# Reshaping a minibinder against a cupin domain protein

The target was a cupin domain-containing protein from the Terrabacteria group: MTKVVQTAGRDALGTESPTSHGGIFGLGGPNDAYAQYFTGQSYLNPLTDPAQTQFIANVTFEPGCRNNWHIHHAEDGGGQILLVTDGEGWYQEWGQPARRLLPGDVVVIPANVKHWHGAAADSWMSHVAFEAPGTACANEWCEPVTDEEYAALSLQ

The starting design was a 64-residue minibinder: MKRVKLFIEIRPKDAKEPFERNFIQVDVESDEEAIRELEKILERNDNLIKLGKYKVRIYPEYED

Co-folded model of the target and the binder:
Amino acid sequence: MTKVVQTAGRDALGTESPTSHGGIFGLGGPNDAYAQYFTGQSYLNPLTDPAQTQFIANVTFEPGCRNNWHIHHAEDGGGQILLVTDGEGWYQEWGQPARRLLPGDVVVIPANVKHWHGAAADSWMSHVAFEAPGTACANEWCEPVTDEEYAALSLQ
Amino acid sequence: MKRVKLFIEIRPKDAKEPFERNFIQVDVESDEEAIRELEKILERNDNLIKLGKYKVRIYPEYED
Repeated sequence: MTKVVQTAGRDALGTESPTSHGGIFGLGGPNDAYAQYFTGQSYLNPLTDPAQTQFIANVTFEPGCRNNWHIHHAEDGGGQILLVTDGEGWYQEWGQPARRLLPGDVVVIPANVKHWHGAAADSWMSHVAFEAPGTACANEWCEPVTDEEYAALSLQ
Repeated sequence: MKRVKLFIEIRPKDAKEPFERNFIQVDVESDEEAIRELEKILERNDNLIKLGKYKVRIYPEYED
């Protein structure tokens, strides 16, 4: 009987490599097309082909990385769904306290609501993401979440 | 004062990702100011454009 030993993501010294931080769906590559809307480094791993079906991707955030405040506009439906799979992060709607994100959390981001999300300051974070069905959808990117706003999260 | 949506469409030339309509909103006092904002966005994305791996469209849309 053969025993399979999994040591993915660790080197001989017990340190993790960047390729191990994407969780079970994988890290993918640098999120260059969206980098202008992020503080810090994020990664995108497309999981489906949008020419064939619903686009689904894994998104990974380095510690401290977060997107700007933004809005998923839609006339009907819309918004975004996140399935948190690894690490620890934050989600915040404008005017509300931030919510800690942990593996297994499902975030239903409503259309037309200003929000942001990202990793915690001392943790990587990964989530699967896809758009909720909607009409007249467009994304508005707003201001960065400042270092001061971000640091204040630890005090709430 | 005019409110202008500046759409920024960046996707890989091989279309491995969907087309998404992304924009920023700016308040400008003139058409000349709107053009300067577009030029800043082009400069921010110059490295992606020069790599030749992305299709890039940047255009204004005015609110009525």

The site on the target included a strand running from Ala138 to Trp141, a short helix from Asp32 to Ala35 followed by Gln36 and Tyr37, and a loop patch around Pro50, Ala51 and Phe55. The binder laid its second strand along the target's strand, with its own helix beside the target's. Every structure here, and every call on whether binding rose or fell, came from computation rather than experiment.

## Ile10Gly/Pro18Tyr/Tyr54Met

The Ile10Gly/Pro18Tyr/Tyr54Met variant was predicted to bind much less strongly than the starting design. The binder's Ile10 had rested against the target's Ala33, and its Pro18 against Pro50 and Phe55. None of the new residues kept a steady contact. The binder shifted, and its Asn22 lost a hydrogen bond to the target's Tyr34.

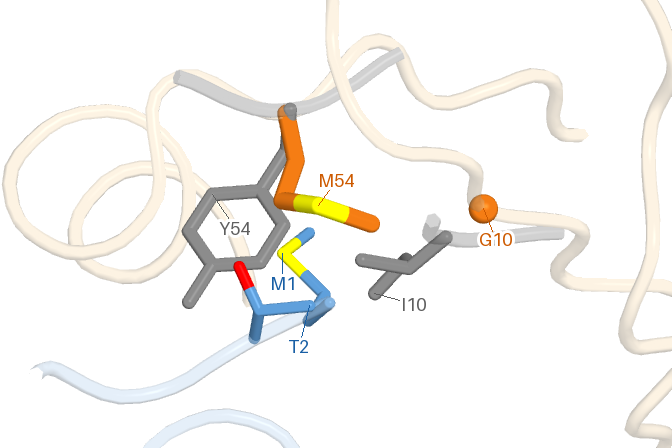
Ile10Gly and Tyr54Met with the old binder laid onto the new pose, showing old side chains in gray, new ones in orange and target Met1 and Thr2 in blue. In every panel, a dashed line is a polar contact in that particular model; a bond that most other predictions lack is treated as absent in the text.

## Ile10Tyr/Lys16Pro/Pro18Phe

With Ile10Tyr/Lys16Pro/Pro18Phe introduced, the computed verdict was impaired binding. The binder's Phe18 still met the target's Pro50 and Phe55, but Tyr10 only grazed Ala33 and Gln36, and Pro16 lost the lysine's faint contacts. Looser packing may have been the cost.

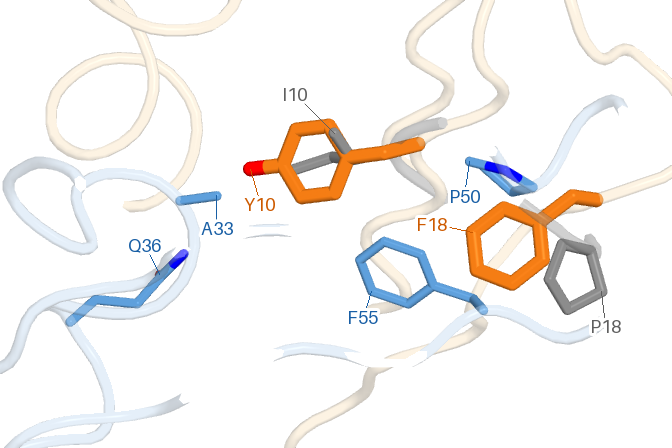
Pro18Phe and Ile10Tyr near target Ala33, Gln36, Pro50 and Phe55, with the old binder laid onto the new pose.

## Pro18Leu/Asn22Gln/Gln25Asn

According to the prediction, Pro18Leu/Asn22Gln/Gln25Asn made the binder far worse at holding the target. Its Asn22 had hydrogen-bonded to the target's Tyr34, Asn139 and Trp141. Glutamine made none of those bonds, perhaps because its amide sat too far out. The binder shifted and Leu18 lost touch, though Asn25 kept a hydrogen bond to the target's Glu140.

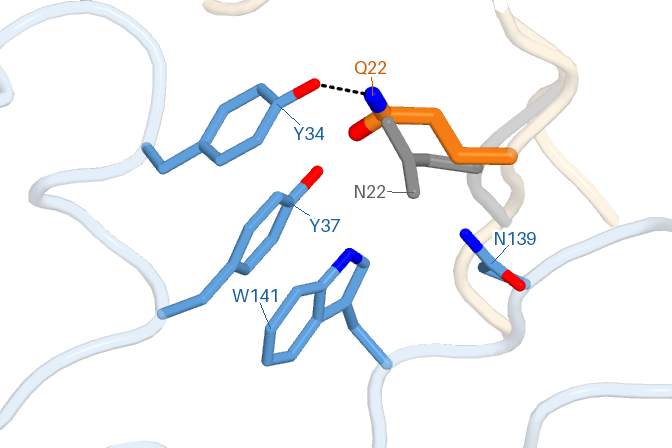
Asn22Gln among target Tyr34, Tyr37, Asn139 and Trp141.

## Lys16Gly/Glu17Asp/Phe23Ile

Lys16Gly/Glu17Asp/Phe23Ile seemed, in the model, to bind much more weakly than the starting design. The binder's Phe23 had spread across the target's His73, Ala138, Asn139 and Glu140. Isoleucine preserved the backbone pairing but lay only against Glu140, suggesting that the broad ring mattered. The pose also moved, and neither Gly16 nor Asp17 held on to the target.

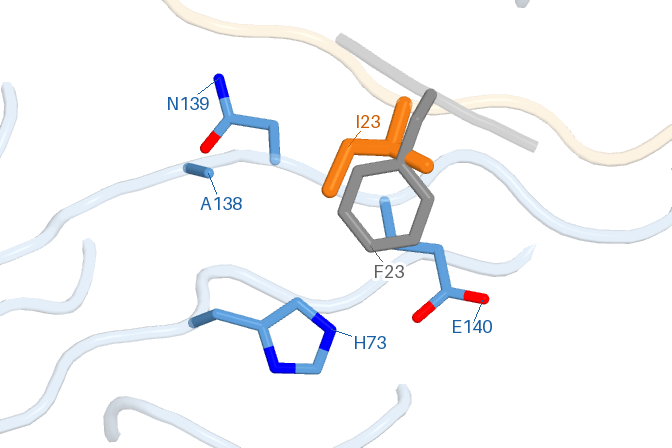
Phe23Ile beside target His73, Ala138, Asn139 and Glu140.

## Pro18Met/Arg21Tyr/Leu48Tyr

Introducing Pro18Met/Arg21Tyr/Leu48Tyr brought a large drop in predicted binding. The binder's Tyr21 kept the arginine's contacts, and Tyr48 added hydrogen bonds to the backbone of the target's Asp32 and Ala33. Those were apparently outweighed as the binder's Met18 left the Pro50 patch and its Asn22 parted from Tyr34.

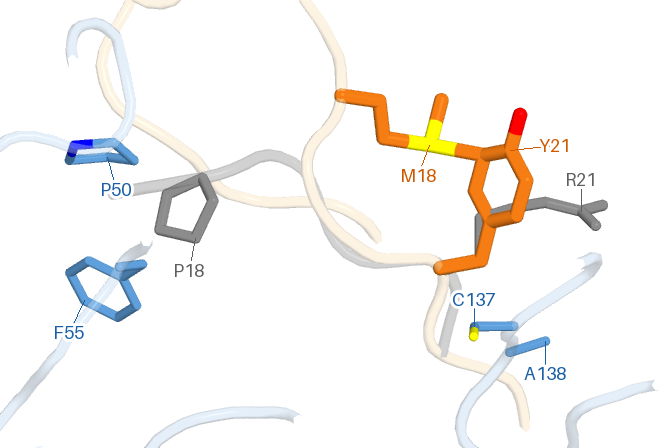
Arg21Tyr and Pro18Met with target Pro50, Phe55, Cys137 and Ala138.

## Asn22Phe/Ile24Thr/Leu48Ile

By the prediction, Asn22Phe/Ile24Thr/Leu48Ile left the binder with a far poorer hold. Its Phe22 nestled among the target's aromatic residues, but the ring could not replace asparagine's hydrogen bonds. Thr24 traded packing against the target's Trp141 for a bond to its backbone, Ile48 lost the target's Asp32, and the pose shifted.

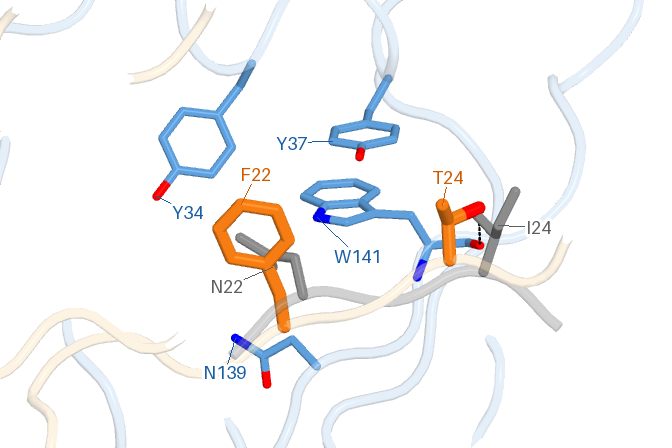
Asn22Phe and Ile24Thr near target Tyr34, Tyr37, Asn139 and Trp141.

## Pro12Ala/Arg21Lys/Leu42Ala

The Pro12Ala/Arg21Lys/Leu42Ala variant was predicted to bind more strongly than the starting design. The binder's Ala12 touched the target's Ala51, where proline had made no steady contact. Lys21 behaved like the arginine, and position 42 stayed off the interface.

The binder settled differently, bringing its Phe19 onto the target's Phe55 and its Arg44 onto Gln36, while its Glu20 escaped the like charge of Glu131. Similar shifts had accompanied poorer designs, so keeping Asn22 and Phe23 anchored probably mattered too. All three changes were carried forward as the best design so far.

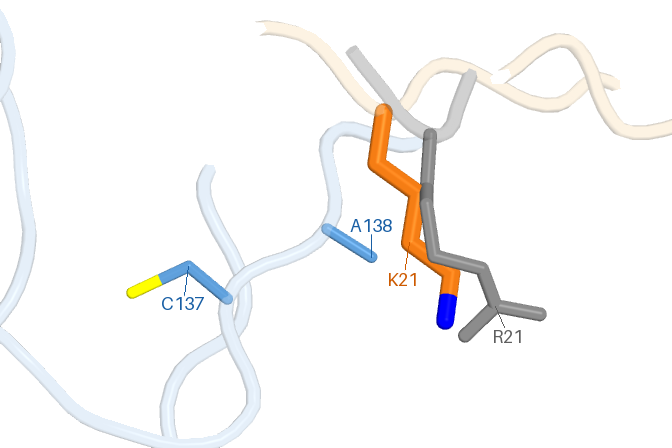
Arg21Lys beside target Cys137 and Ala138.

## Phe19Gln/Glu20Asp/Arg44Leu

Once Phe19Gln/Glu20Asp/Arg44Leu was introduced, the computed verdict was a severe impairment. The binder's Phe19 had covered the target's Pro50 and Phe55, whereas polar Gln19 reached only Pro50. Leu44 could not make arginine's hydrogen bond to the target's Gln36. Asp20 kept glutamate's contacts with the target's Tyr34, making it the least likely culprit.

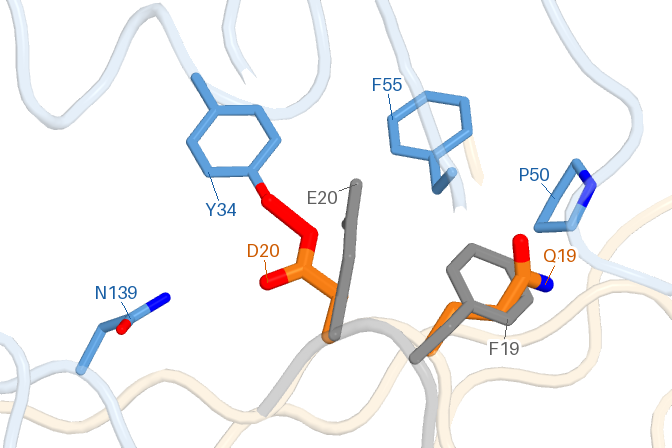
Glu20Asp and Phe19Gln with target Tyr34, Pro50, Phe55 and Asn139.

## Lys21Gln/Ile41Leu/Arg44Ser

According to the model, Lys21Gln/Ile41Leu/Arg44Ser weakened the binder's hold. Its Gln21 kept the lysine's contacts, and Leu41 remained at the fringe. The likelier costs were hydrogen bonds: short Ser44 made none to the target's Gln36, and the binder's Asn22 lost its bond to Tyr34.

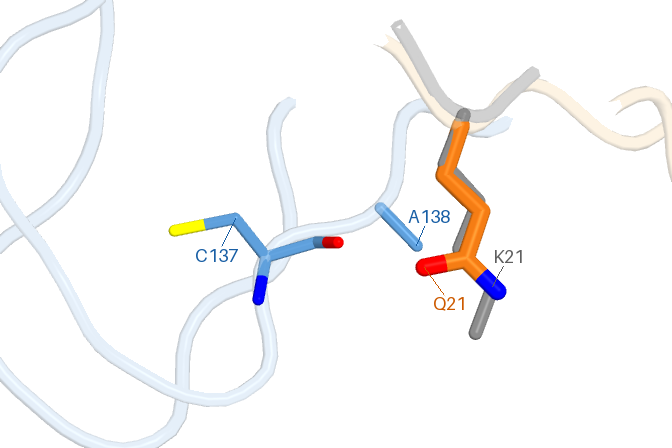
Lys21Gln beside target Cys137 and Ala138.

## Glu20Asp/Gln25Arg/Arg44Tyr

It seemed from the prediction that Glu20Asp/Gln25Arg/Arg44Tyr bound more strongly than the best design so far. The binder's Arg25 turned a neutral hydrogen bond with the target's Glu140 into a salt bridge. Tyr44 gave up the hydrogen bond to the target's Gln36 but lay against both Ala35 and Gln36, while Asp20 still bonded to Tyr34. Charge pairing and wider packing could each have helped. This became the best design so far, and the later designs were built on it.

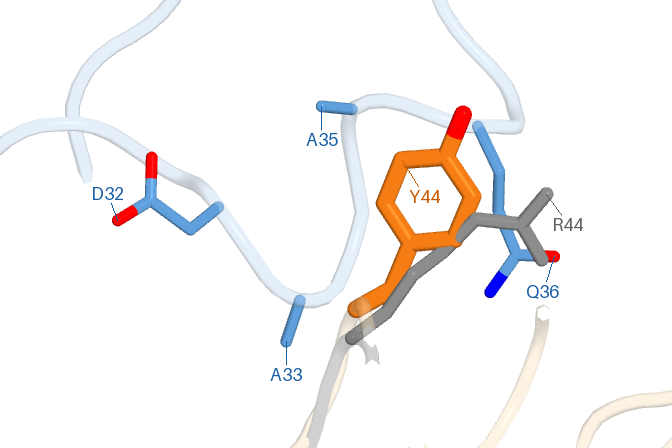
Arg44Tyr near target Asp32, Ala33, Ala35 and Gln36.

## Phe19Tyr/Lys21Arg/Tyr44Ala

With Phe19Tyr/Lys21Arg/Tyr44Ala in place, the predicted result was weaker binding. The binder's Tyr19 and Arg21 reproduced their predecessors' contacts. Ala44, however, only brushed the target's helix, so the missing ring was the most plausible explanation.

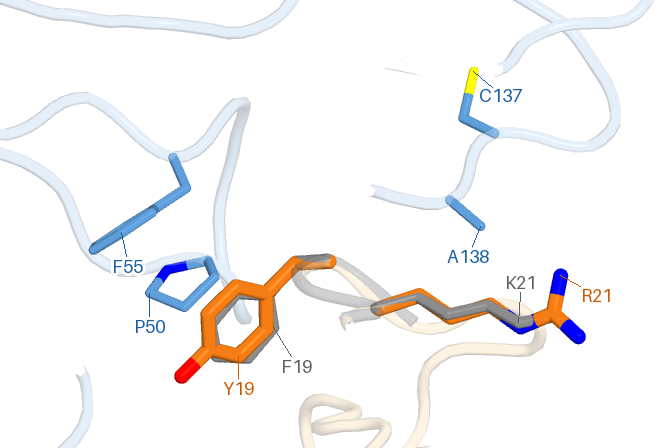
Lys21Arg and Phe19Tyr with target Pro50, Phe55, Cys137 and Ala138.

## Asn22Leu/Tyr44Arg/Asn45Thr

The prediction had Asn22Leu/Tyr44Arg/Asn45Thr making the binder much worse at holding the target. Leucine is about asparagine's size and sat among the same target residues, but its side chain cannot hydrogen-bond. The binder's helix lost ground too, with Arg44 missing the target's Ala35 and Thr45 leaving Ala33.

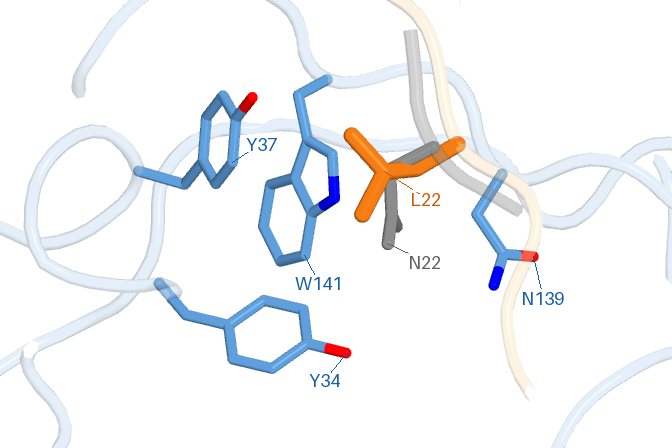
Asn22Leu among target Tyr34, Tyr37, Asn139 and Trp141.

## Phe19His/Ile24Leu/Asn45Thr

The Phe19His/Ile24Leu/Asn45Thr variant was expected to bind less strongly than the best design so far. The binder's His19 stayed on the Pro50 patch, and Thr45 again lost the target's Ala33. Leu24 reached the target's Tyr37 as well as Trp141, but neighboring Asn22 lost both Tyr34 and Tyr37, hinting that the leucine disturbed its fit.

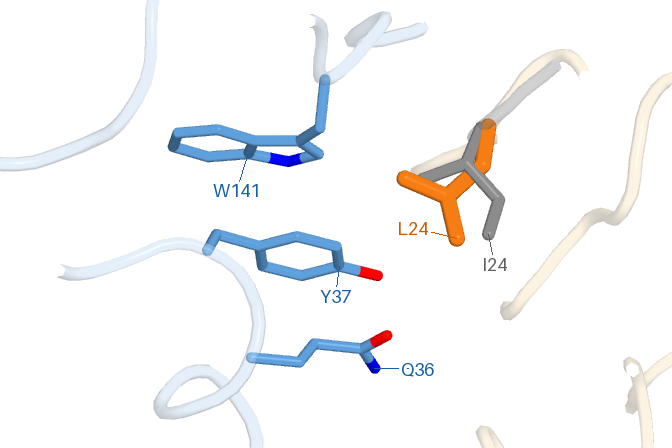
Ile24Leu near target Gln36, Tyr37 and Trp141.

## Ala12Gly/Lys21Arg/Arg25Met

When Ala12Gly/Lys21Arg/Arg25Met was introduced, computed binding fell. The binder's uncharged Met25 gave up the salt bridge to the target's Glu140, and Gly12, lacking alanine's methyl group, scarcely met Ala51. Either loss could have contributed, while Arg21 matched the lysine's contacts.

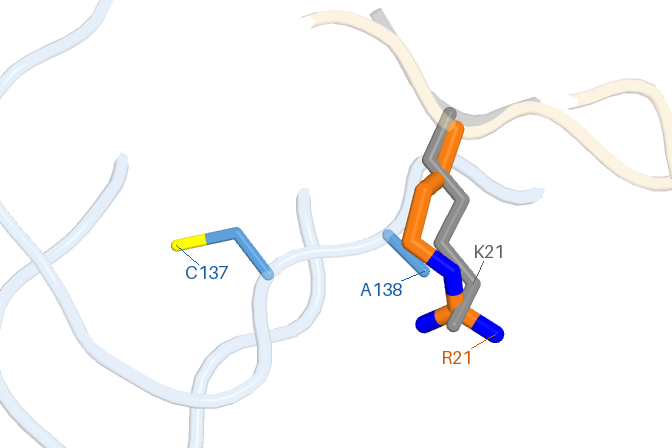
Lys21Arg beside target Cys137 and Ala138.

## Phe19Met/Lys21Thr/Tyr44Gln

According to the prediction, Phe19Met/Lys21Thr/Tyr44Gln greatly loosened the binder's hold. Its Met19 and Thr21 retained their partners, but Gln44 no longer reached the target's Ala35. The damage may have been partly indirect, since the binder's Asn22 lost Tyr34 and its Asp20 approached the target's negatively charged Glu131.

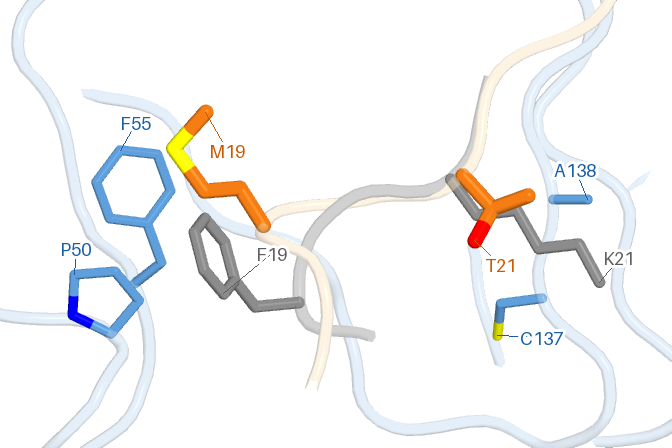
Lys21Thr and Phe19Met with target Pro50, Phe55, Cys137 and Ala138.

## Ala12Arg/Arg25Lys/Tyr44Glu

Ala12Arg/Arg25Lys/Tyr44Glu appeared in the model to bind far less strongly than the best design so far. The binder's Arg12 hydrogen-bonded to the backbone of the target's Pro50, Lys25 kept the salt bridge, and Glu44 bonded to Gln36 while losing Ala35. Yet the binder's Phe19 came off Phe55 and its Asn22 off Tyr34, so the new polar contacts may have come at the expense of the overall fit.

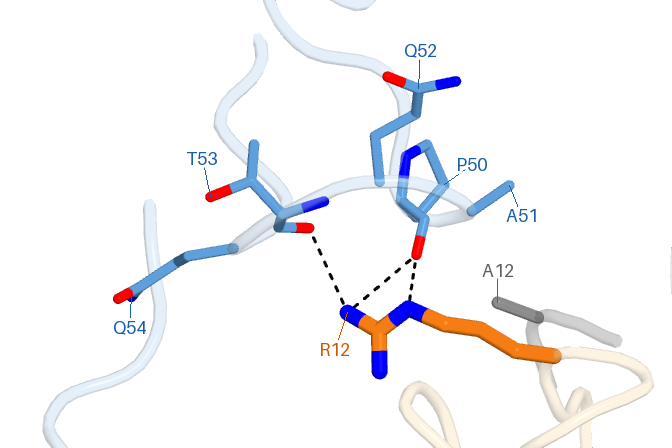
Ala12Arg beside the target stretch from Pro50 to Gln54.

## Asp20Ser/Tyr44Asp/Asn47Met

With Asp20Ser/Tyr44Asp/Asn47Met introduced, the predicted verdict was impairment. The binder's Ser20 still hydrogen-bonded to the target's Tyr34, and Met47 lost only a glancing contact. Asp44 merely skimmed the surface that tyrosine had covered, and its charge was probably unwelcome near the target's Asp32.

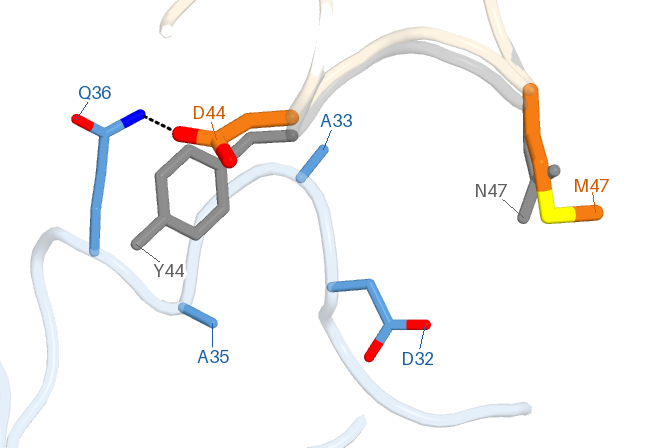
Tyr44Asp and Asn47Met near target Asp32, Ala33, Ala35 and Gln36.

## The final design

The best design overall combined Pro12Ala/Arg21Lys/Leu42Ala with Glu20Asp/Gln25Arg/Arg44Tyr. It was predicted to bind far better than the starting design, with a confidently modelled interface.

Its sequence was: MKRVKLFIEIRAKDAKEPFDKNFIRVDVESDEEAIRELEKIAEYNDNLIKLGKYKVRIYPEYED

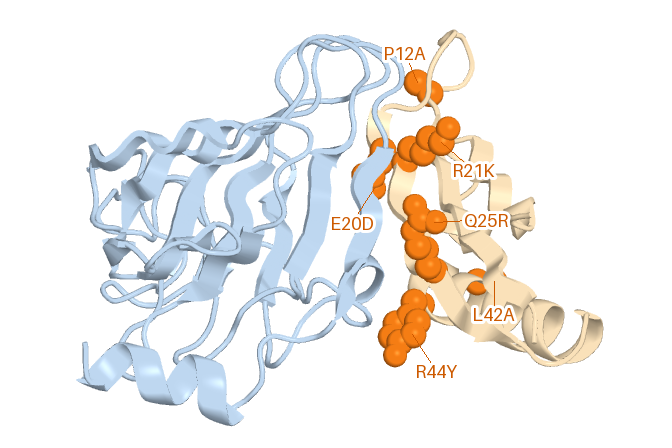
The final complex, with the target in pale blue, the binder in pale orange and side chains that differ from the start as orange spheres.

## What this target wants

Changes always came in groups, so each preference is an inference. The predictions favored a binder strand paired through the backbone at positions 21 and 23 with the target's Asn139 and Trp141. At its center they favored Asn22, whose short amide bonded to the target's Tyr34, Asn139 and Trp141. Every design that replaced it did much worse. Beside it, they favored Phe23 spanning the target's His73 and strand, and Ile24 against Trp141.

Further out, the favored binder had Arg25 opposite the target's Glu140, a hydrogen-bonding side chain such as Asp20 at Tyr34, and Lys21, whose advantage the contacts did not explain. Phe19 and small Ala12 suited the target's hydrophobic Pro50, Ala51 and Phe55, while Tyr44 and Asn45 covered its short helix.

The predictions argued against small or acidic replacements for the binder's Tyr44, an uncharged residue at 25, and poses that pressed an acid at 20 toward the target's Glu131. They also disfavored new contacts that came with pulling the binder's Asn22 away from the target's Tyr34.